# Antibody Fv variants against a tail assembly chaperone

Tail assembly chaperone target: MAIAINLDDLRKKHPVAKTEFVLDGITFKVPAKLPMFVALKMGDEDALQDGLREWLGADQYELFSASDISTDEFQALFEALYGAGAGESVPSVS

Starting Fv, with heavy and light chains each numbered sequentially: VH: EVQLVESGGGLVQPGGSLRLSCAASGFTVSDYLIHWVRQSPGKGLEWVARIADKTNVKRYADSVKGRFTISADTSKNTAYLQMNSLRAEDTAIYYCSRPSEDSDLYMAYWGQGTLVTVSS VL: DIQMTQSPILLSASVGDRVTITCRASQDSSPVVAWYQQRTNGSPRLLIYSATTLQSGVPSRFSGSRSGTDFTLTISSLQPEDEADYYCQQFGPKSTTFGAGTKVEIK

The two are predicted to dock like this:
């Protein structure tokens, strides 16, 4: 019997969870697993801002973009949230 | 049920001090930003201060910097506003508020307020 | 930080009227904006967050919109229970500011 992969069933078994980080006392909420097309945009210098906006949503992006976070801090944050492999797919900011 | 109850308001002379309490129930005070917002009689809302207790990050309006101190005590599940060197313009109803569970950016829960009157 | 200039200060309208309240942010950036209602002797109530999103339990006659640094709260058909003070609010990394408020009266 051939088995077709049903993404709707897979998504029910692996519901999207949220995780969070804190910057300047403000809690930011982001997906616990990095969405594939967000990751692709973050790996593309021409699409980086769009990827960050989709990752954070409009309101959190405005606050995050106004912060003085360094590229080293951002990379460390991303590795802490998603692991070292995910950090390599994110282009260097600045 | 999320509740915030302010207390500690009263009549005080200029130059005096007063400590307001914001008793929280239905949530842990250190898990959320806690704001103080005041409203002078017949006037608009003015943000006063906020605290993120877990990271000890505090922010104040310019009008109260150096005179007011915000704090929280998780063992009593209460936030505080210590008000020193009080002035007539500090006369107001003081509200505490908390954001929604989904975002720190919007004040979704409010207490009923406590009145502070600064008068000679 | 960002100042929110709210207008009008007083708005008098009849039941069924469409009413509009405006806030202008002092900066060119995209401030994080919400709208609050406060009835006489009541505490503030969140109506609109993220400039345009209706809070749960708020009637659909309320809506928010944005054009650049101008933010608008609209009541499509004013009801007697909508008589209240209305405030816009922006959230920033160092502070939060409210507009001066708009009193909406039923005439």
């Amino acid at each position: 019997m051939a088995i077709a992969i049903n993404l709707d069933d897979l998504r029910k078994k692996h519901p999207v969870a949220k995780t969070e980080f804190v910057l300047d006392g403000i809690t930011f909420k982001v997906p616990a697993k990095l969405p594939m097309f967000v990751a692709l945009k973050m790996g593309d210098e021409d699409a980086l801002q769009d990827g960050l906006r989709e990752w954070l949503g409009a309101d959190q992006y405005e606050l995050f973009s106004a912060s003085d976070i360094s590229t080293d801090e951002f990379q460390a944050l991303f590795e802490a949230l998603y692991g070292a492999g995910a950090g390599e797919s994110v282009p260097s900011v600045s | 049920e999320v509740q915030l109850v302010e207390s500690g308001g009263g009549l005080v002379q200029p130059g005096g001090s007063l400590r307001l309490s914001c008793a929280a129930s239905g949530f842990t005070v250190s898990d959320y930003l806690i704001h103080w917002v005041r409203q002078s009689p017949g006037k608009g809302l003015e943000w006063v201060a906020r605290i993120a207790d877990k990271t000890n990050v505090k922010r104040y309006a310019d009008s109260v910097k150096g005179r007011f101190t915000i704090s929280a005590d998780t063992s009593k599940n209460t936030a505080y506003l210590q008000m020193n060197s009080l002035r007539a313009e500090d006369t107001a109803i003081y509200y505490c508020s908390r954001p929604s569970e989904d975002s720190d950016l919007y004040m979704a829960y409010w207490g009923q307020g406590t009145l502070v009157t600064v008068s000679s | 930080d960002i100042q929110m200039t709210q207008s009008p200060i007083l708005l008098s309208a009849s039941v069924g009227d469409r009413v509009t309240i405006t806030c202008r942010a002092s900066q060119d950036s995209s401030p994080v904006v919400a709208w609050y209602q406060q009835r006489t002797n009541g505490s503030p109530r969140l109506l609109i967050y993220s400039a345009t999103t209706l809070q749960s339990g708020v009637p659909s006659r309320f809506s928010g919109s944005r054009s650049g640094t101008d933010f608008t709260l609209t009541i499509s058909s004013l009801q007697p229970e909508d008589e209240a003070d209305y405030y816009c609010q922006q959230f920033g990394p160092k502070s939060t500011t409210f507009g001066a408020g708009t009193k909406v009266e039923i005439k």

All structures and outcomes here come from computational prediction, and none has been confirmed by experiment.

## Heavy A52Y/Y106K

The heavy A52Y/Y106K variant's predicted affinity for the target increases, and it becomes the parent sequence. In CDR-H2, A52 meets only target G25, whereas the tyrosine also reaches V22 on the neighboring strand. In CDR-H3, Y106 hydrogen-bonds to target D59, but the lysine finds no lasting partner. The added nonpolar contact may outweigh the lost bond, though neither swap is tested alone.

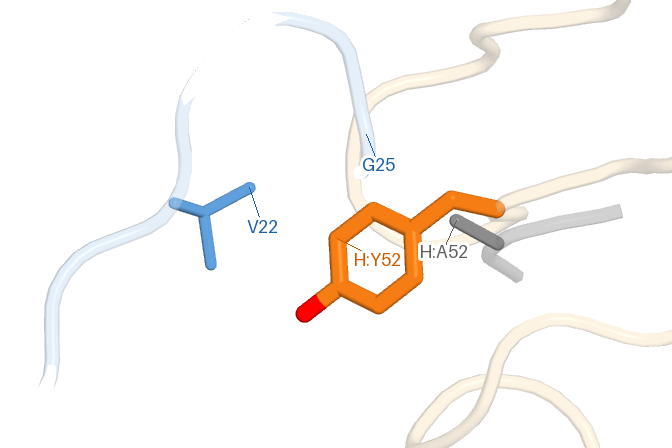
Heavy A52Y beside target V22 and G25, with the old side chain gray, the new one orange and target residues blue. Dashes in these pictures mark polar contacts in a single prediction; the discussion ignores those that don't recur across predictions.

## Heavy Y52W/D104A and light V32N

When heavy Y52W/D104A and light V32N are modeled, the complex is greatly destabilized, and the Fv cannot be placed reliably. Alanine cannot keep heavy D104's hydrogen bond to the target T27 backbone. Tryptophan adds bulk near target V22 and G25, and asparagine makes the light-chain contact with target D59 polar. Any of these could be responsible.

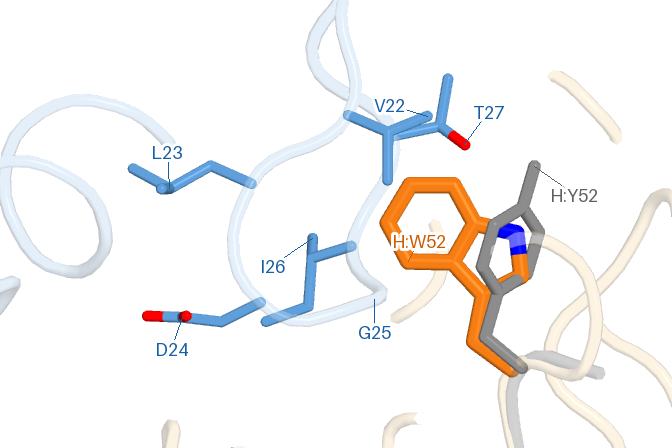
Heavy Y52W, overlaid on the parent's pose, with target V22 through T27.

## Light P93L

Relative to the parent sequence, light P93L makes the Fv a better predicted binder, and the swap is kept. The CDR-L3 proline lies against target L63 and A66 on the helix. Leucine retains these and extends to the loop residues D24 and S67, while heavy R59 and light K94 gain salt bridges to target D24. The longer hydrophobic side chain probably fills the space between helix and loop more fully.

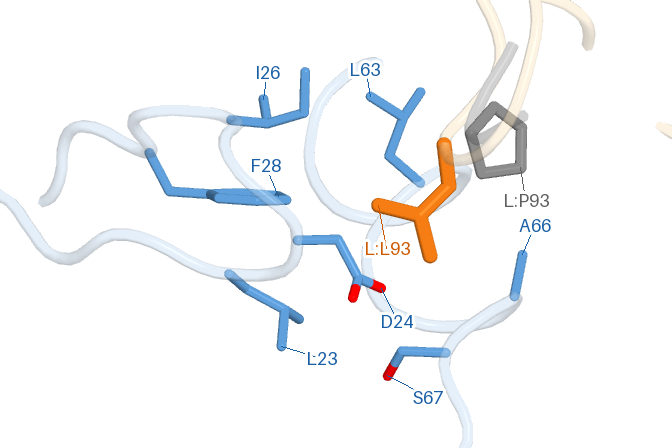
Light P93L among target D24, L63, A66, S67 and their neighbors.

## Heavy T55K and light S50I

Following heavy T55K and light S50I, the Fv is predicted to bind far more weakly, with no dependable pose. Heavy T55 only grazes target V22 and G25. Light S50, in CDR-L2, hydrogen-bonds to target D59, and isoleucine has no hydroxyl to do so. That loss is a plausible cause, though the lysine may contribute.

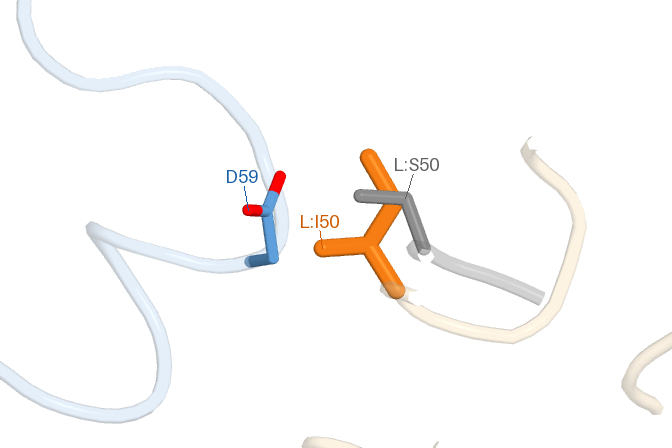
Light S50I next to target D59.

## Heavy R50H/D104E and light F91L

The computed affinity of the heavy R50H/D104E and light F91L variant falls sharply, and its placement is uncertain. In the parent, heavy R50 skims target D24 and I26, while light F91 rests against I26 and L63. Leucine may cover that hydrophobic pair less well. Glutamate keeps heavy D104's charge but may be too long for the bond to target T27.

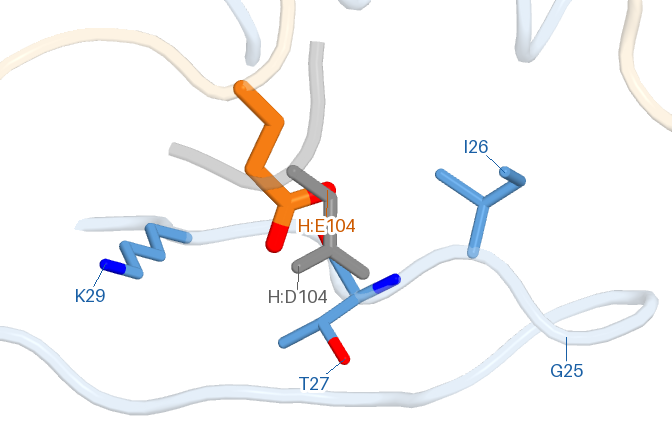
Heavy D104E near target G25, I26, T27 and K29.

## Heavy D104G/L105H and light V33T

Modeling heavy D104G/L105H with light V33T severely destabilizes the complex and leaves the binding mode unresolved. Glycine removes the side chain that bonds to target T27. Histidine puts a polar ring where heavy L105 sits against target D59, Q60 and L63. Light V33 has no persistent target contact, so the CDR-H3 swaps are the likelier causes.

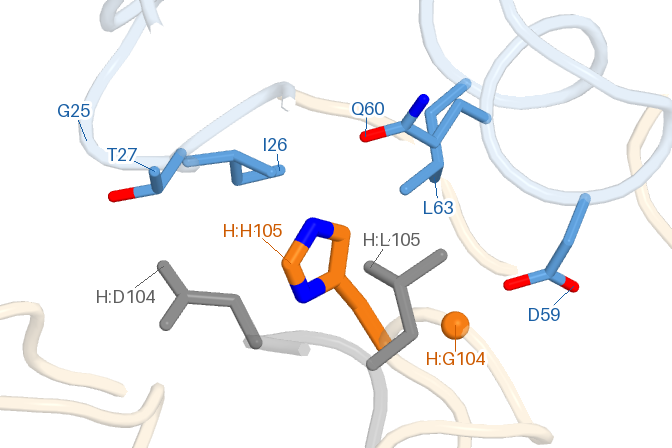
Heavy D104G/L105H with target T27, D59, Q60, L63 and nearby residues.

## Heavy E101Y/D104Q and light G92W

Compared with the parent sequence, heavy E101Y/D104Q and light G92W give a much poorer predicted binder, with no trustworthy pose. Heavy E101 and D104 hydrogen-bond to target K29 and T27 along one strand, and both lose their negative charge. Tryptophan may also crowd target L63, which light G92 only brushes. These effects cannot be separated.

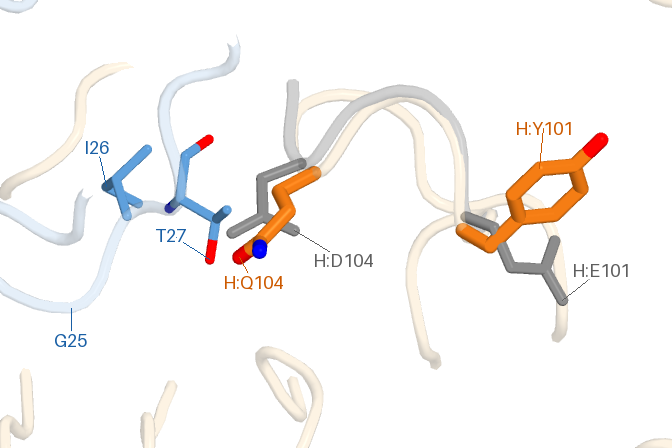
Heavy E101Y/D104Q, overlaid on the parent's pose, near target G25, I26 and T27.

## Heavy L33V and light S50M/F91V

Following heavy L33V and light S50M/F91V, the Fv is expected to bind more weakly. Both valines fall short: heavy V33 only grazes target I26, and light V91 leaves I26 and scarcely reaches L63. Light M50 touches target D59 without serine's hydrogen bond. At target D24, heavy R50 gains a salt bridge and a backbone hydrogen bond as light K94 loses its bridge. Light L93 picks up target I26, but these gains apparently do not compensate.

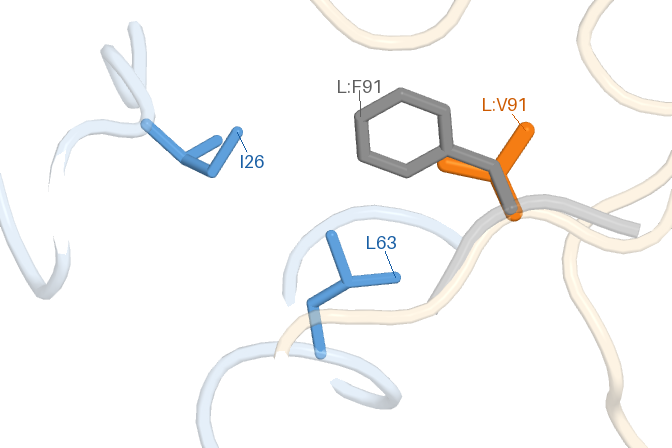
Light F91V facing target I26 and L63.

## Light V32R

The light V32R variant's predicted affinity drops steeply, and no reliable pose emerges. This CDR-L1 valine sits against target D59 and L63. Arginine might seem suited to the acidic helix, but the site probably has room only for a compact side chain. This single swap isolates the position as a sensitive one.

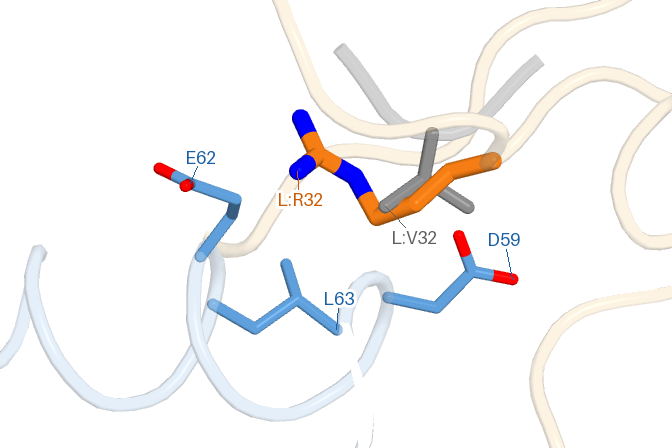
Light V32R beside target D59, E62 and L63.

## Heavy R50P and light S30Y/S50G

When heavy R50P and light S30Y/S50G are modeled, the complex is strongly destabilized and the Fv's position becomes unclear. Glycine removes light S50's hydroxyl from target D59, and tyrosine enlarges the residue touching target E62. Proline at heavy 50, near target D24 and I26, could distort the antibody's own strand.

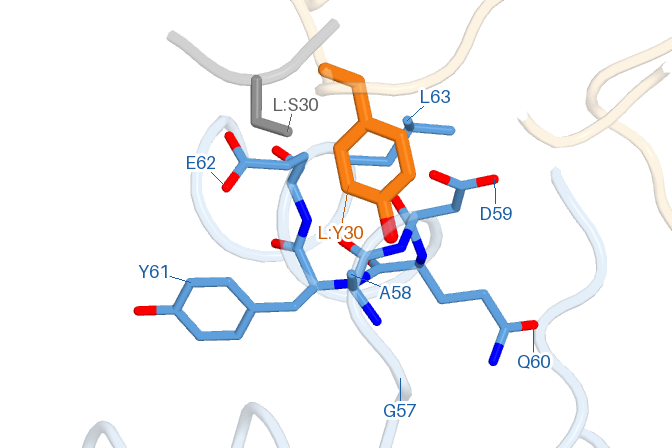
Light S30Y, overlaid on the parent's pose, along target G57 through L63.

## Light F91Q/L93Y

Light F91Q/L93Y makes the Fv a far poorer predicted binder than the parent sequence, without a credible pose. Glutamine brings a polar amide to the hydrophobic target I26 and L63. Tyrosine may be too large or rigid for leucine's place among target D24, L63, A66 and S67.

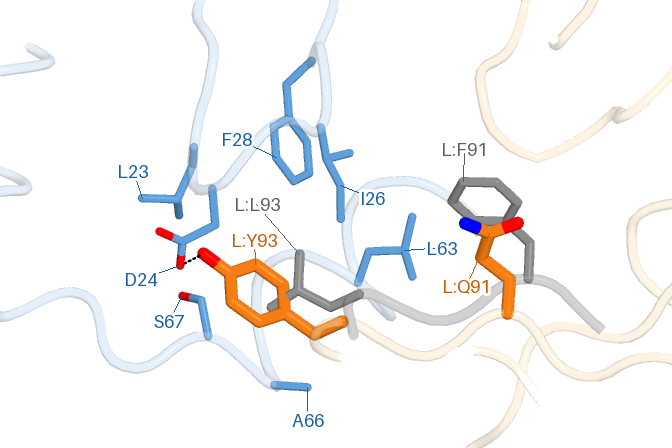
Light F91Q/L93Y with target D24, I26, L63, A66 and surrounding residues.

## Heavy L105F and light L93P

With heavy L105F and light L93P, the Fv is predicted to bind more weakly. Phenylalanine keeps the contacts with target D59, Q60 and L63 and adds I26. The restored proline, however, only skims target I26, L63 and A66, and light K94's salt bridge to target D24 disappears. Since leucine alone improved on proline earlier, the reversion is the likelier cause.

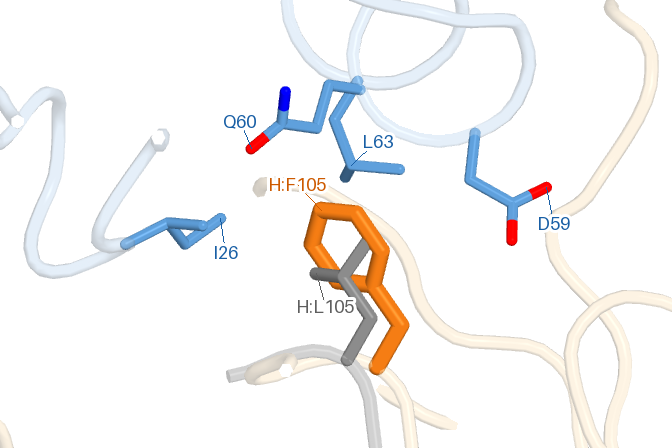
Heavy L105F against target I26, D59, Q60 and L63.

## Heavy D102Q and light L93S/K94G

Predicted affinity decreases greatly for the heavy D102Q and light L93S/K94G variant, which cannot be positioned with confidence. Heavy D102 is only in slight contact with target K29. The CDR-L3 swaps probably matter more, as they remove both leucine's hydrophobic bulk and lysine's salt bridge to target D24.

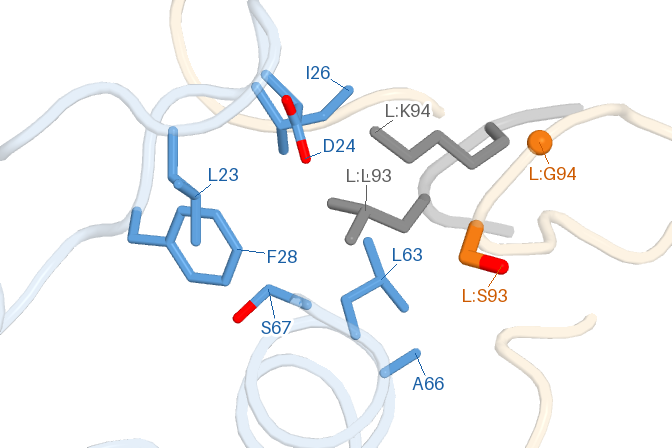
Light L93S/K94G, overlaid on the parent's pose, near target D24, L63, A66 and S67.

## Heavy D102W and light S29K/K94R

Heavy D102W with light S29K/K94R markedly destabilizes the modeled complex. Heavy W102 grazes target K29 as the aspartate does, and the faint contact at light 29 shifts from target E62 to A66. Light R94 keeps the salt bridge to target D24 and adds one to D68. These contacts do not explain the loss.

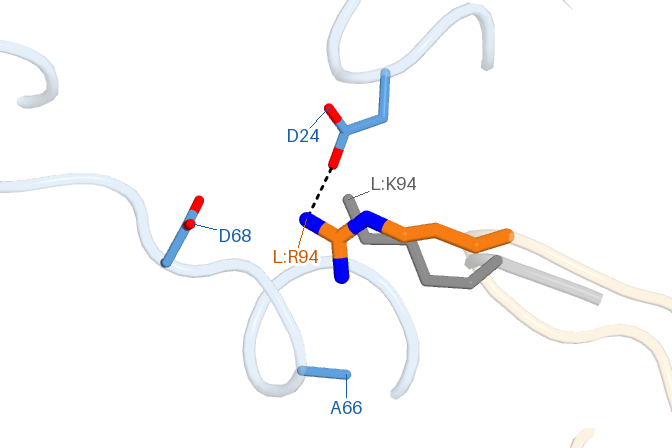
Light K94R with target D24, A66 and D68.

## Heavy L105W and light S30R/P31Y

Relative to the parent sequence, heavy L105W and light S30R/P31Y yield a better predicted binder, and all are carried forward. Tryptophan offers a broader surface to the same target D59, Q60 and L63. Light S30 touches only target E62, whereas R30 makes a backbone hydrogen bond with it and lies along S65 and A66. Light Y31 brushes target E62 and L63, where proline has no stable contact.

Light L93 trades target L63 for I26 and F28, and heavy D104 loses its packing against target T27 but keeps the hydrogen bond. Wider coverage of the helix may account for the gain.

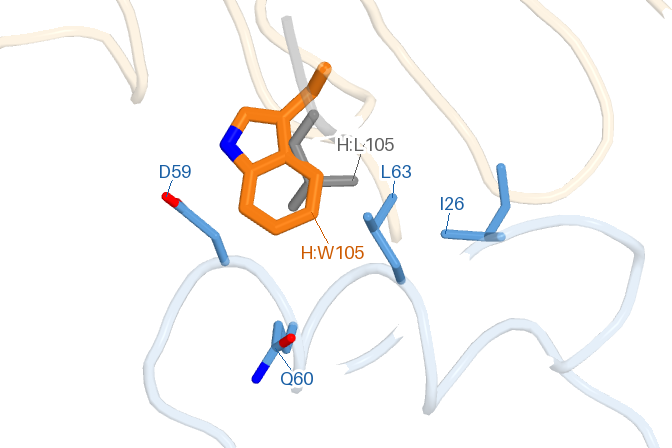
Heavy L105W against target I26, D59, Q60 and L63.

## Light R30S/Y31K

Following light R30S/Y31K, the Fv is expected to bind more weakly. Serine gives up arginine's contacts with target E62, S65 and A66, and lysine only grazes E62. Light L93 regains target L63 but loses A66. Heavy W105 is still present, so the CDR-L1 pair appears to contribute in its own right.

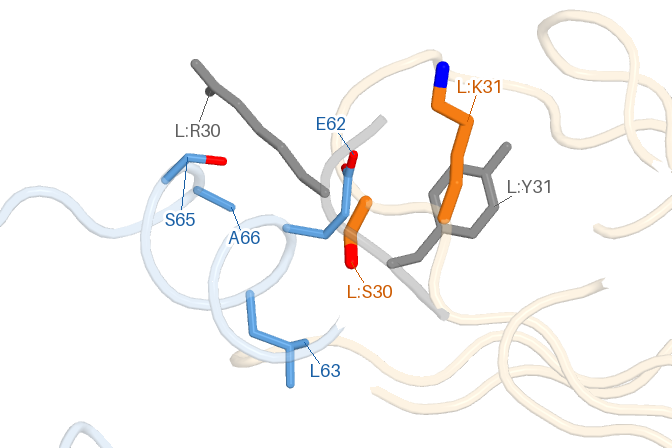
Light R30S/Y31K near target E62, L63, S65 and A66.

## What the predictions favor

The best design carries heavy A52Y/L105W/Y106K and light S30R/P31Y/P93L. It is predicted to bind far better than the starting Fv, with moderate confidence in the modeled interface.

Final sequence: VH: EVQLVESGGGLVQPGGSLRLSCAASGFTVSDYLIHWVRQSPGKGLEWVARIYDKTNVKRYADSVKGRFTISADTSKNTAYLQMNSLRAEDTAIYYCSRPSEDSDWKMAYWGQGTLVTVSS VL: DIQMTQSPILLSASVGDRVTITCRASQDSRYVVAWYQQRTNGSPRLLIYSATTLQSGVPSRFSGSRSGTDFTLTISSLQPEDEADYYCQQFGLKSTTFGAGTKVEIK

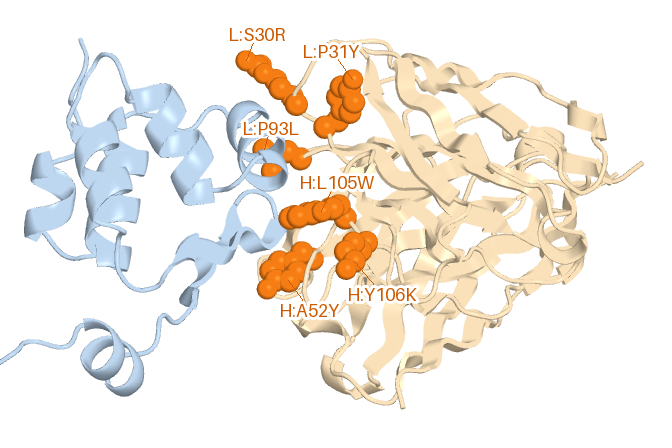
The final complex, with the target pale blue, the binder pale orange and side chains that differ from the start as orange spheres.

The predictions favor hydrophobic coverage of target I26 and L63, shared among heavy L33, heavy W105, light F91 and light L93. Leucine at light 93, which also reaches target F28, A66 and S67, is the only gain shown by a single swap. On the helix, they favor a compact light V32 and the hydroxyl of light S50 at target D59, with a long light R30 along E62, S65 and A66.

Around the target's D24–G25 loop, the favored design places an aromatic heavy Y52 over V22 and G25, heavy V57 against the loop, and the positive heavy R59 and light K94 at D24. Heavy E101 and D104 hydrogen-bond to target K29 and T27 on the following strand.

Arginine at light 32 is the clearest thing to avoid. Replacing heavy D104, light S50, light F91 or light L93 also accompanies a predicted loss every time, although always alongside other swaps. An extra salt bridge does not guarantee better predicted binding.